# Mutating a nanobody against a bacterial nucleotidyltransferase domain

A protein surface that mixes charged and nonpolar side chains poses an awkward chemical problem. Covering nonpolar groups is generally favorable, but stripping water from nearby charges has a cost that the binder must repay. The site in this study was such a surface, spread over helices, strands and loops of a bacterial polymerase beta nucleotidyltransferase domain-containing protein. The binder was a 123-residue nanobody (VHH).

All structures were modeled, so every effect on binding should be read as a prediction rather than a measurement.

Target sequence: MSSFADQRKKRLRTELDRLVERLVALYQPERVIVFGSLAHDQVGDWSDLDIAVIKQTNLPFLDRLLEVSLLVKPKVAADIVVYTPQEYKDMKQDGGSFVDEIERGRVVYDAERASVA

Starting nanobody: QVQLQESGGGLVQAGGSLRLSCAASGRTSSIAAMGWFRQAPGKEREFVTAIEWSTGSPNYADSVKGRFTISRDNAKNTAYLQMNSLKPEDTAVYYCAGVVSRSDDGPRYRTYWGQGTQVTVSS

In silico complex, binder last:
């Protein structure tokens, strides 16, 4: 009864849960945001994960991507970007289609909300 | 979308040399970096080396500095790892990784992994 897109959606959701769990345990980010097709329930047969990670770090941008990939070891195709809180704040102030896309995403982890509980 | 084809692994005596290759194919609109990680039996996968694509600037894990050299061929979208003075502790599965940017969609990056190639250094 499930379409290929429904099966893909389930696989992406399962992987998202695993990825977030590993990020929280091993990386301790400030925030994790899923955006793109999964965030809007518009998953097609070949849709991928789009993840923005907010994490204070002194690493150069490309080094962050290699580090995160090593820590989470994605099992599906995933676009992951890592911004510091200040970089993300500046991006929001400057505006643009990419940051707007992230802002329309779904926050799936927030360290401040986790600590308030 | 992007495939990483690894080659060059095998069995070698301590002190010997091997050269690994990692060729990117498919939708390779812009490679930003490529590198190798390795995983020895019973250990976590660890960083070995990477090269920033635009500058050719390499970096190396301390355990391989002076023995390993990374290089790249822009025209072939291929990175090379020359491994000299091999030691038994270099025995591992070596995984190529690549970071590809998509400038048309803003600052999006995708990291791809190869399937790994076995390197075995006998004493």
């Amino acid at each position: 009864m499930s379409s290929f897109a429904d099966q893909r959606k389930k696989r992406l959701r399962t992987e998202l849960d695993r990825l977030v769990e590993r990020l929280v345990a091993l990386y301790q980010p400030e925030r994790v945001i899923v955006f793109g097709s999964l965030a809007h329930d518009q998953v097609g047969d070949w849709s991928d994960l789009d993840i923005a990670v907010i994490k204070q770090t002194n690493l150069p941008f490309l080094d962050r991507l290699l580090e995160v990939s090593l820590l989470v070891k994605p099992k599906v195709a995933a676009d992951i970007v890592v911004y510091t809180p200040q970089e993300y704040k500046d991006m929001k102030q400057d505006g643009g289609s990419f940051v707007d896309e992230i802002e329309r995403g779904r926050v799936v982890y927030d360290a401040e909300r986790a600590s308030v509980a | 979308q992007v495939q990483l084809q690894e080659s060059g692994g095998g069995l070698v005596q301590a002190g010997g040399s091997l050269r690994l290759s990692c060729a990117a194919s498919g939708r390779t609109s812009s490679i930003a970096a490529m590198g190798w990680f390795r995983q020895a039996p019973g250990k976590e996968r660890e960083f070995v080396t990477a090269i920033e694509w635009s500058t050719g600037s390499p970096n190396y894990a301390d355990s391989v500095k002076g023995r390993f050299t990374i290089s790249r061929d822009n025209a072939k979208n291929t990175a090379y790892l020359q491994m000299n003075s091999l030691k038994p502790e270099d025995t591992a599965v070596y995984y190529c990784a690549g970071v590809v940017s998509r400038s048309d969609d803003g600052p999006r990056y995708r990291t791809y992994w190869g399937q790994g190639t076995q390197v075995t250094v006998s004493s």

Residues were numbered sequentially along each chain, not by an antibody scheme. Each round compared one mutation with the baseline, the best design up to that point.

## Round 1: R110H

R110H, in the nanobody's CDR3 loop, was predicted to be deleterious and was not kept. Neither the starting design nor the mutant could be placed reliably on the target, so no contacts explained the result. Histidine is shorter than arginine and mostly uncharged at neutral pH, and either difference might have mattered.

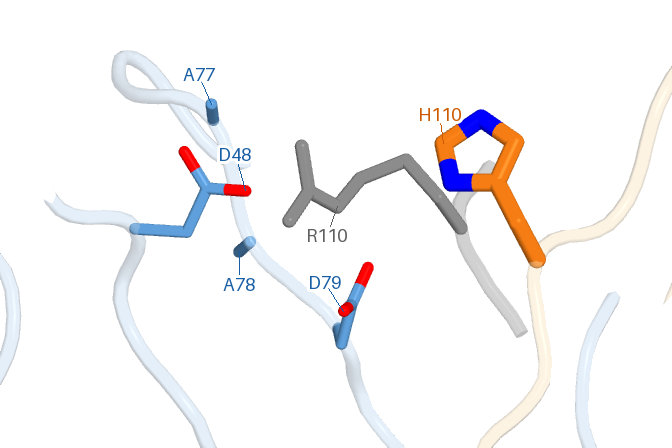
R110H near target Asp48, Ala77, Ala78 and Asp79, with the old side chain in gray, the new one in orange and target residues in blue. Throughout, dashed lines are the polar contacts of just the one model drawn; the text follows the consensus of the predictions, so the two can differ.

## Round 2: Y109F

Y109F, one position earlier in CDR3, was predicted to be neutral, and the baseline kept Tyr109. The mutation removed a hydroxyl while preserving the aromatic ring. This suggested that the hydroxyl was dispensable, although the evidence was weak because the binding mode remained uncertain for both designs.

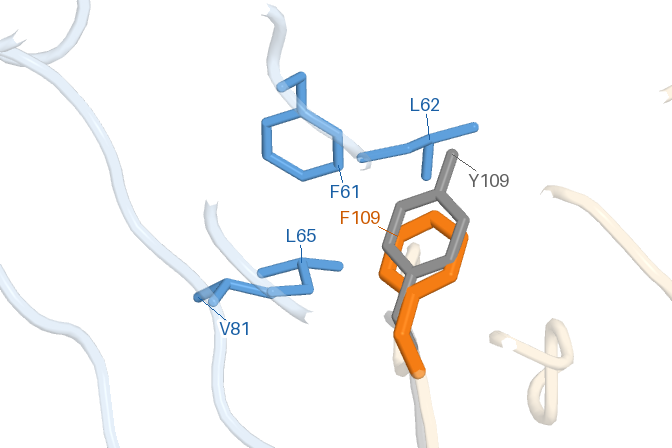
Y109F beside target Phe61, Leu62, Leu65 and Val81.

## Round 3: R110L

The R110L mutant underperformed in silico and was set aside. Leucine offered a branched hydrocarbon in place of the charged side chain of binder Arg110. There was still no dependable pose to interpret, but the result was consistent with a need for arginine's charge or length.

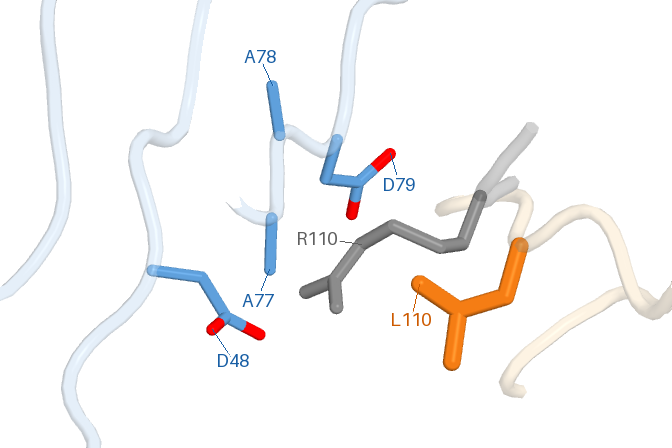
R110L with target Asp48, Ala77, Ala78 and Asp79.

## Round 4: P58A

P58A, in CDR2, was predicted to be beneficial and entered the baseline. The nanobody now adopted a well-defined pose, yet its Ala58 made no persistent contact with the target, so direct interactions did not explain the gain. Proline restricts the backbone and lacks an amide hydrogen, and replacing it may have let the neighboring segment settle differently.

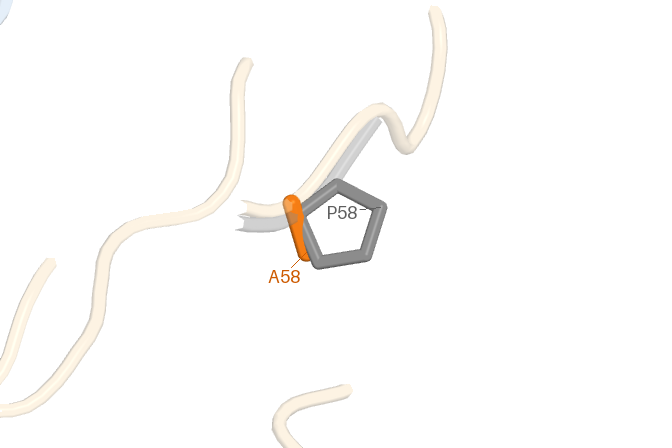
P58A, with the earlier binder superimposed on the mutant's pose and no target residue near enough to draw.

## Round 5: R108K

R108K, in CDR3, was expected to leave affinity about the same, so Arg108 stayed. In the baseline, this arginine formed salt bridges with target Asp50 and Glu101 and rested against target Asp79 and Phe98. Lysine reproduced all of those interactions, suggesting that either positive group could serve on a long, flexible stalk.

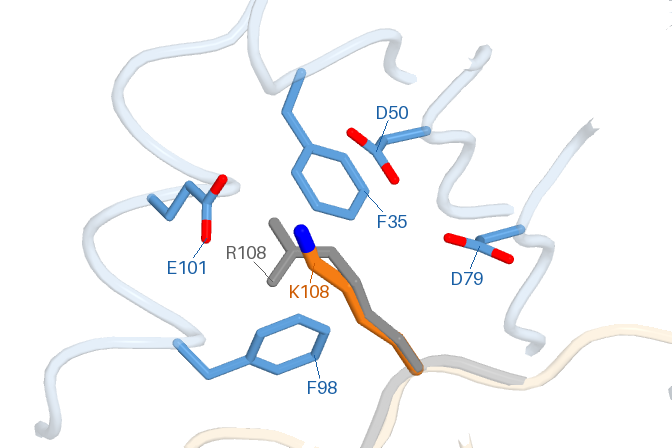
R108K among target Phe35, Asp50, Asp79, Phe98 and Glu101.

## Round 6: R110E

R110E was predicted to destabilize the complex severely and was rejected. Binder Arg110 had formed salt bridges with target Asp48 and Asp79, packed against Ala77 and Ala78, and hydrogen-bonded to the Ala78 backbone. The glutamate mutant had no reliable pose, probably because it brought a negative charge to a place already flanked by carboxylates.

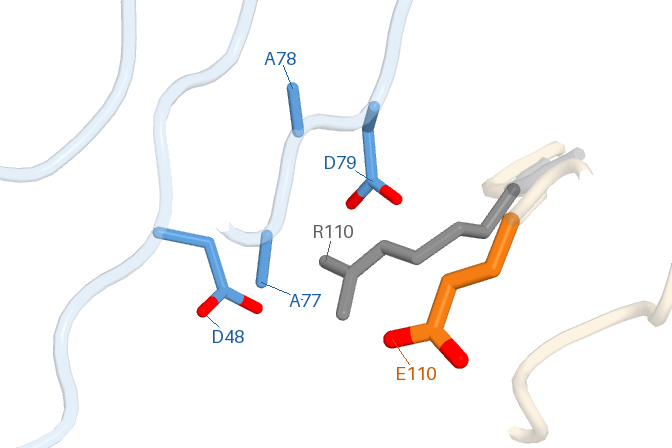
R110E alongside target Asp48, Ala77, Ala78 and Asp79.

## Round 7: P107R

P107R, in CDR3, was expected to enhance affinity, making P58A+P107R the baseline. Both proline and arginine lay against target Phe98, and no new salt bridge appeared, so the contacts left the gain unexplained. A freer backbone, a better fit against the aromatic ring or extra positive charge near an acidic surface could each have contributed.

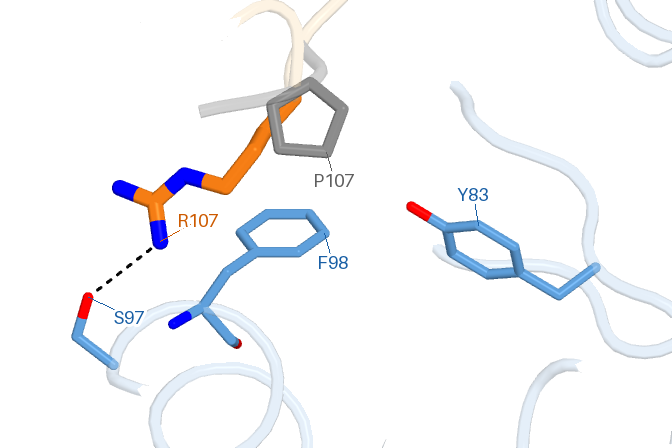
P107R near target Tyr83, Ser97 and Phe98.

## Round 8: R108P

With R108P, the nanobody underperformed in silico by a wide margin, and the baseline stood. Binder Arg108 had paired with target Asp50 and Glu101 while touching Asp79, whereas the mutant could not be positioned with confidence. Proline both removed the charge and constrained the backbone, and this round could not separate those effects.

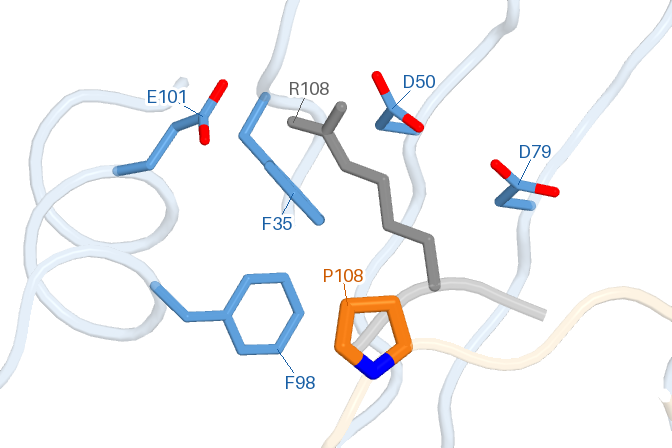
R108P with target Phe35, Asp50, Asp79, Phe98 and Glu101.

## Round 9: R110Q

R110Q was predicted to be strongly deleterious and was dropped. The baseline's Arg110 had bridged target Asp48 and Asp79, contacted Ala77 and bonded to the backbone of Ala78. With glutamine, the pose became uncertain. Because glutamine can donate hydrogen bonds but is uncharged, polarity alone appeared insufficient here.

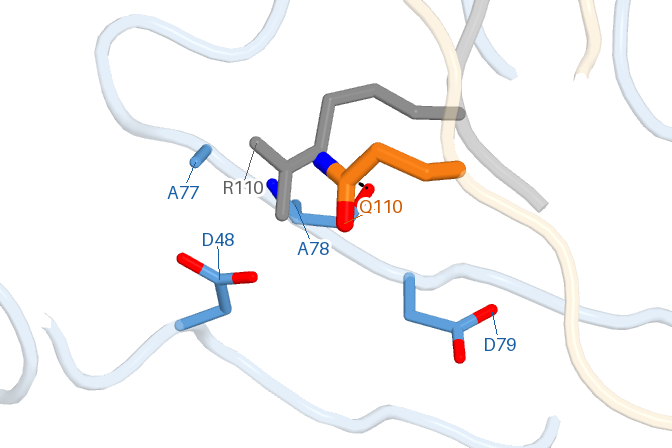
R110Q beside target Asp48, Ala77, Ala78 and Asp79.

## Round 10: R110G

R110G was expected to reduce affinity sharply, and Arg110 was retained. Glycine eliminated the side chain that had reached target Asp48 and Asp79, and no convincing pose remained. Added loop flexibility may have hurt, but loss of positive charge was the simplest explanation shared by every replacement at this position.

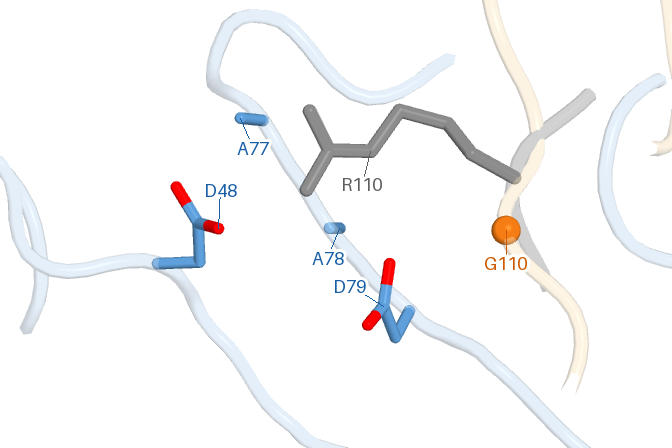
R110G near target Asp48, Ala77, Ala78 and Asp79.

## Round 11: Y109D

Y109D was predicted to destabilize the complex greatly and was discarded. Binder Tyr109 had nestled against Phe61, Leu62 and Leu65 on a target helix, while its backbone hydrogen-bonded to that of target Ile80. The mutant lacked a trustworthy pose. Aspartate was probably too small to cover this nonpolar patch and too costly to pull out of water.

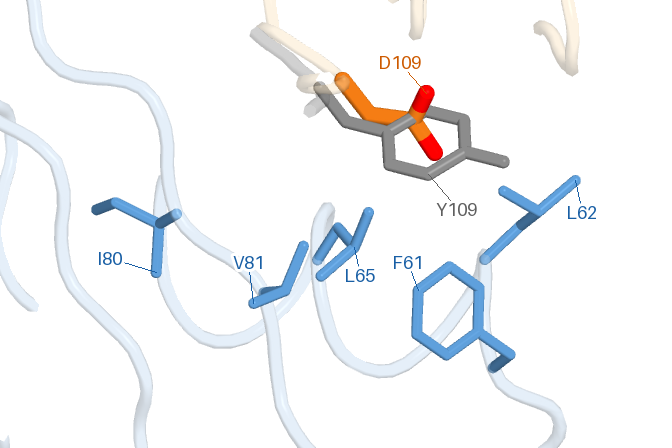
Y109D, with the mutant overlaid on the earlier design's pose, beside target Phe61, Leu62, Leu65, Ile80 and Val81.

## Round 12: Y109R

The Y109R mutant heavily underperformed the baseline in silico and was not adopted. Tyrosine's fit against target Phe61, Leu62 and Leu65 gave way to an unresolved binding mode. Arginine had ample length, but its charged tip presumably suited these hydrocarbon side chains poorly. Charge of either sign had now fared badly here.

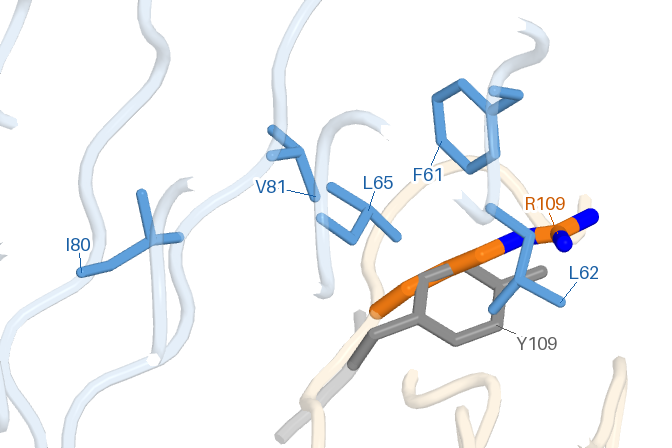
Y109R among target Phe61, Leu62, Leu65, Ile80 and Val81.

## Round 13: Y109N

Y109N was predicted to be highly deleterious, leaving the baseline unchanged. Where tyrosine had covered the target's nonpolar patch, asparagine yielded no dependable pose. Since asparagine is uncharged, charge alone could not account for the losses at binder position 109. The missing aromatic ring was a likelier common cause, in keeping with the neutral result for Y109F.

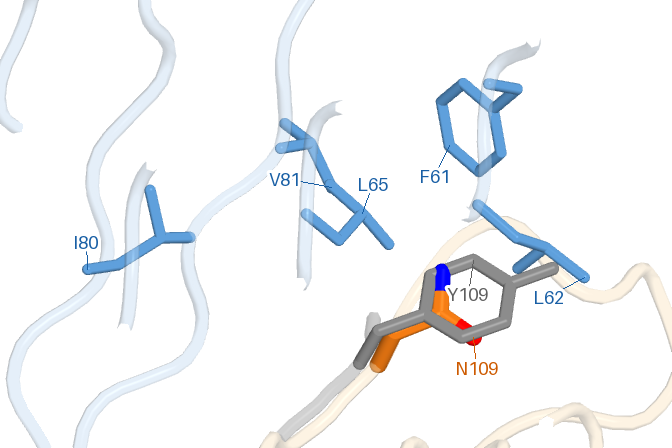
Y109N with target Phe61, Leu62, Leu65, Ile80 and Val81.

## Round 14: R108H

R108H was expected to reduce affinity greatly and was not carried forward. Binder Arg108 had made salt bridges to target Asp50 and Glu101, but the histidine mutant's placement was unclear. With lysine tolerated and both proline and histidine disfavored, this position seemed to require a long side chain with a dependable positive charge.

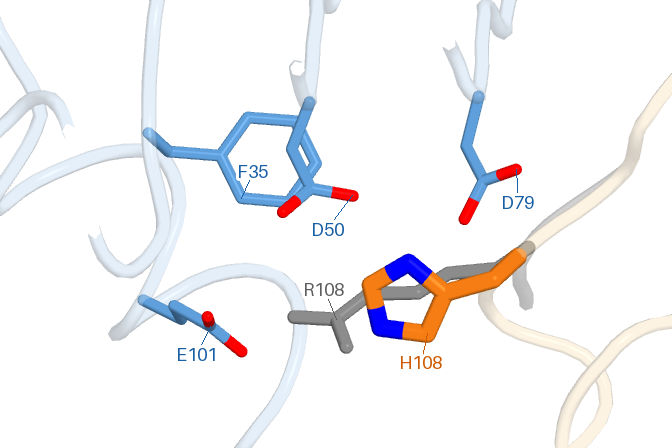
R108H near target Phe35, Asp50, Asp79 and Glu101.

## Round 15: N59K

N59K, in CDR2, was predicted to destabilize the complex markedly, so Asn59 remained. Its hydrogen bond to target Asp63 became a salt bridge with lysine. Elsewhere, binder Arg110 gained packing against target Asp48 but lost its hydrogen bond to the backbone of target Ala78.

These changes did not clearly explain so large a loss, although the longer lysine may have shifted the nanobody and disturbed CDR3. A new salt bridge was evidently no guarantee of a better design.

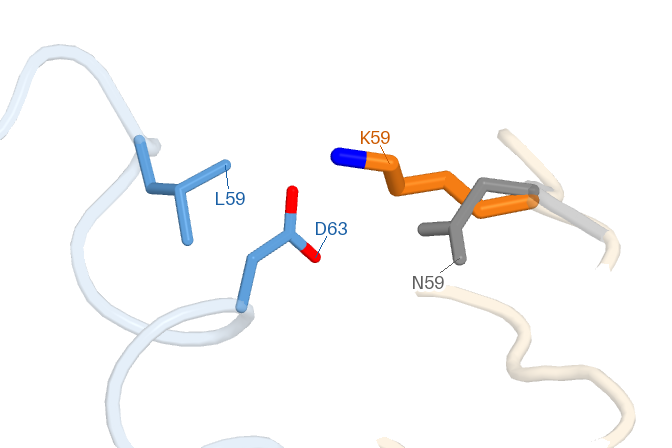
N59K, with the earlier binder superimposed on the mutant's pose, near target Leu59 and Asp63.

## Round 16: T111V

T111V, in CDR3, outperformed in silico, and the baseline became P58A+P107R+T111V. Threonine had touched target Ser69, and valine kept that contact while also reaching target Leu65. Exchanging a hydroxyl for a methyl group preserved the branched shape and probably suited the leucine better.

The gain came despite losses elsewhere: binder Val99 no longer met target Leu65, and the backbone hydrogen bond between binder Tyr109 and target Ile80 disappeared.

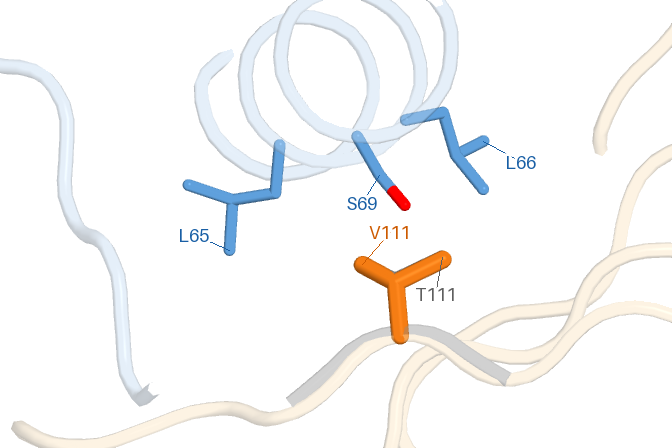
T111V beside target Leu65, Leu66 and Ser69.

## Round 17: A33K

A33K, in CDR1, was predicted to stabilize the complex and joined the baseline. Alanine had contacted only target Leu62. Lysine retained that contact, extended along target Leu66 and formed a salt bridge with Asp63, apparently using both its hydrocarbon stalk and its charged tip.

Lysine at binder position 59 had reached the same aspartate with the opposite outcome, suggesting that the position presenting a charge mattered as well as the pairing.

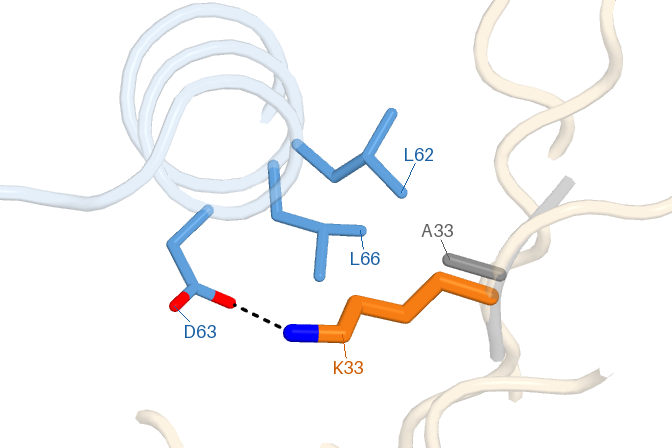
A33K with target Leu62, Asp63 and Leu66.

## Round 18: Y109T

Y109T was predicted to be severely deleterious, and Tyr109 was kept. The mutant still had an interpretable pose, in which threonine touched target Leu65 but no longer reached Phe61 or Leu62. This supported the inference that a broad side chain, such as an aromatic ring, was needed to span the patch.

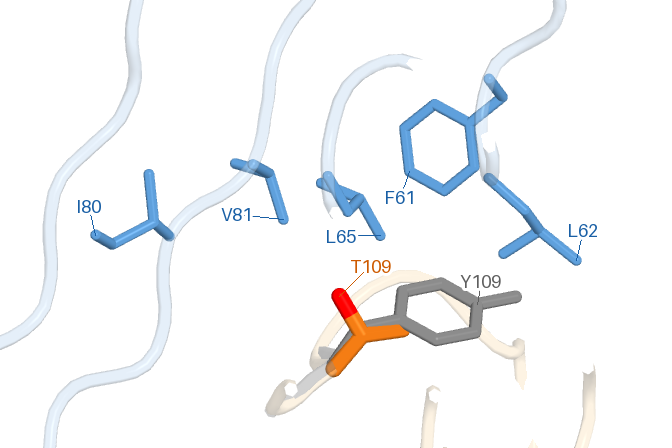
Y109T alongside target Phe61, Leu62, Leu65, Ile80 and Val81.

## The final design: A33K+P58A+P107R+T111V

The best design overall carried A33K+P58A+P107R+T111V. It far outperformed the starting nanobody in silico, and its interface was modeled with confidence.

Final nanobody: QVQLQESGGGLVQAGGSLRLSCAASGRTSSIAKMGWFRQAPGKEREFVTAIEWSTGSANYADSVKGRFTISRDNAKNTAYLQMNSLKPEDTAVYYCAGVVSRSDDGRRYRVYWGQGTQVTVSS

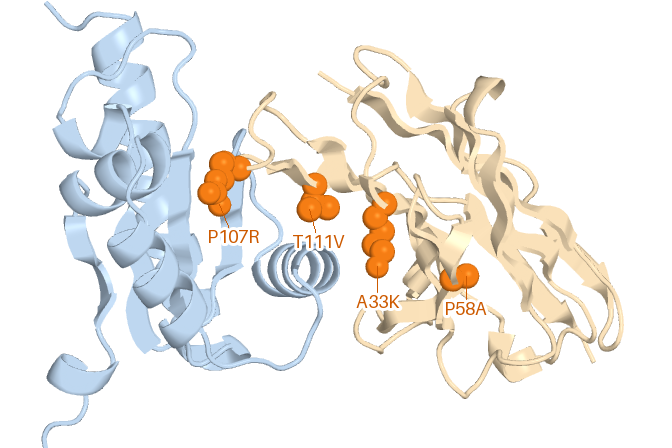
The whole final complex, with the target in pale blue, the binder in pale orange and side chains that differ from the start as orange spheres.

## What this target wanted from a binder

Opposite the target's acidic residues, the predictions favored long, positively charged CDR3 side chains. Binder position 108 accepted arginine or lysine against target Asp50 and Glu101. Position 110 favored arginine against target Asp48 and Asp79, although lysine was not tried there. Binder Arg102, never mutated, engaged those same aspartates, and arginine was preferred to proline at position 107, beside target Phe98.

Along the target's helical face, the predictions favored nonpolar coverage: an aromatic ring at binder position 109 over Phe61, Leu62 and Leu65, and valine at 111 against Leu65 and Ser69. Lysine at binder position 33 suited the boundary where target Leu62 and Leu66 adjoined Asp63. Binder Ala32 and Val99, with framework residues Phe37, Arg45 and Trp113, completed the contact with this face, but their preferences went untested. Outside the direct contacts, alanine was favored over proline at binder position 58.

The changes to avoid, according to the predictions, were removing the positive charge at binder position 108 or 110, putting a small polar or a charged residue at 109, and introducing lysine at 59.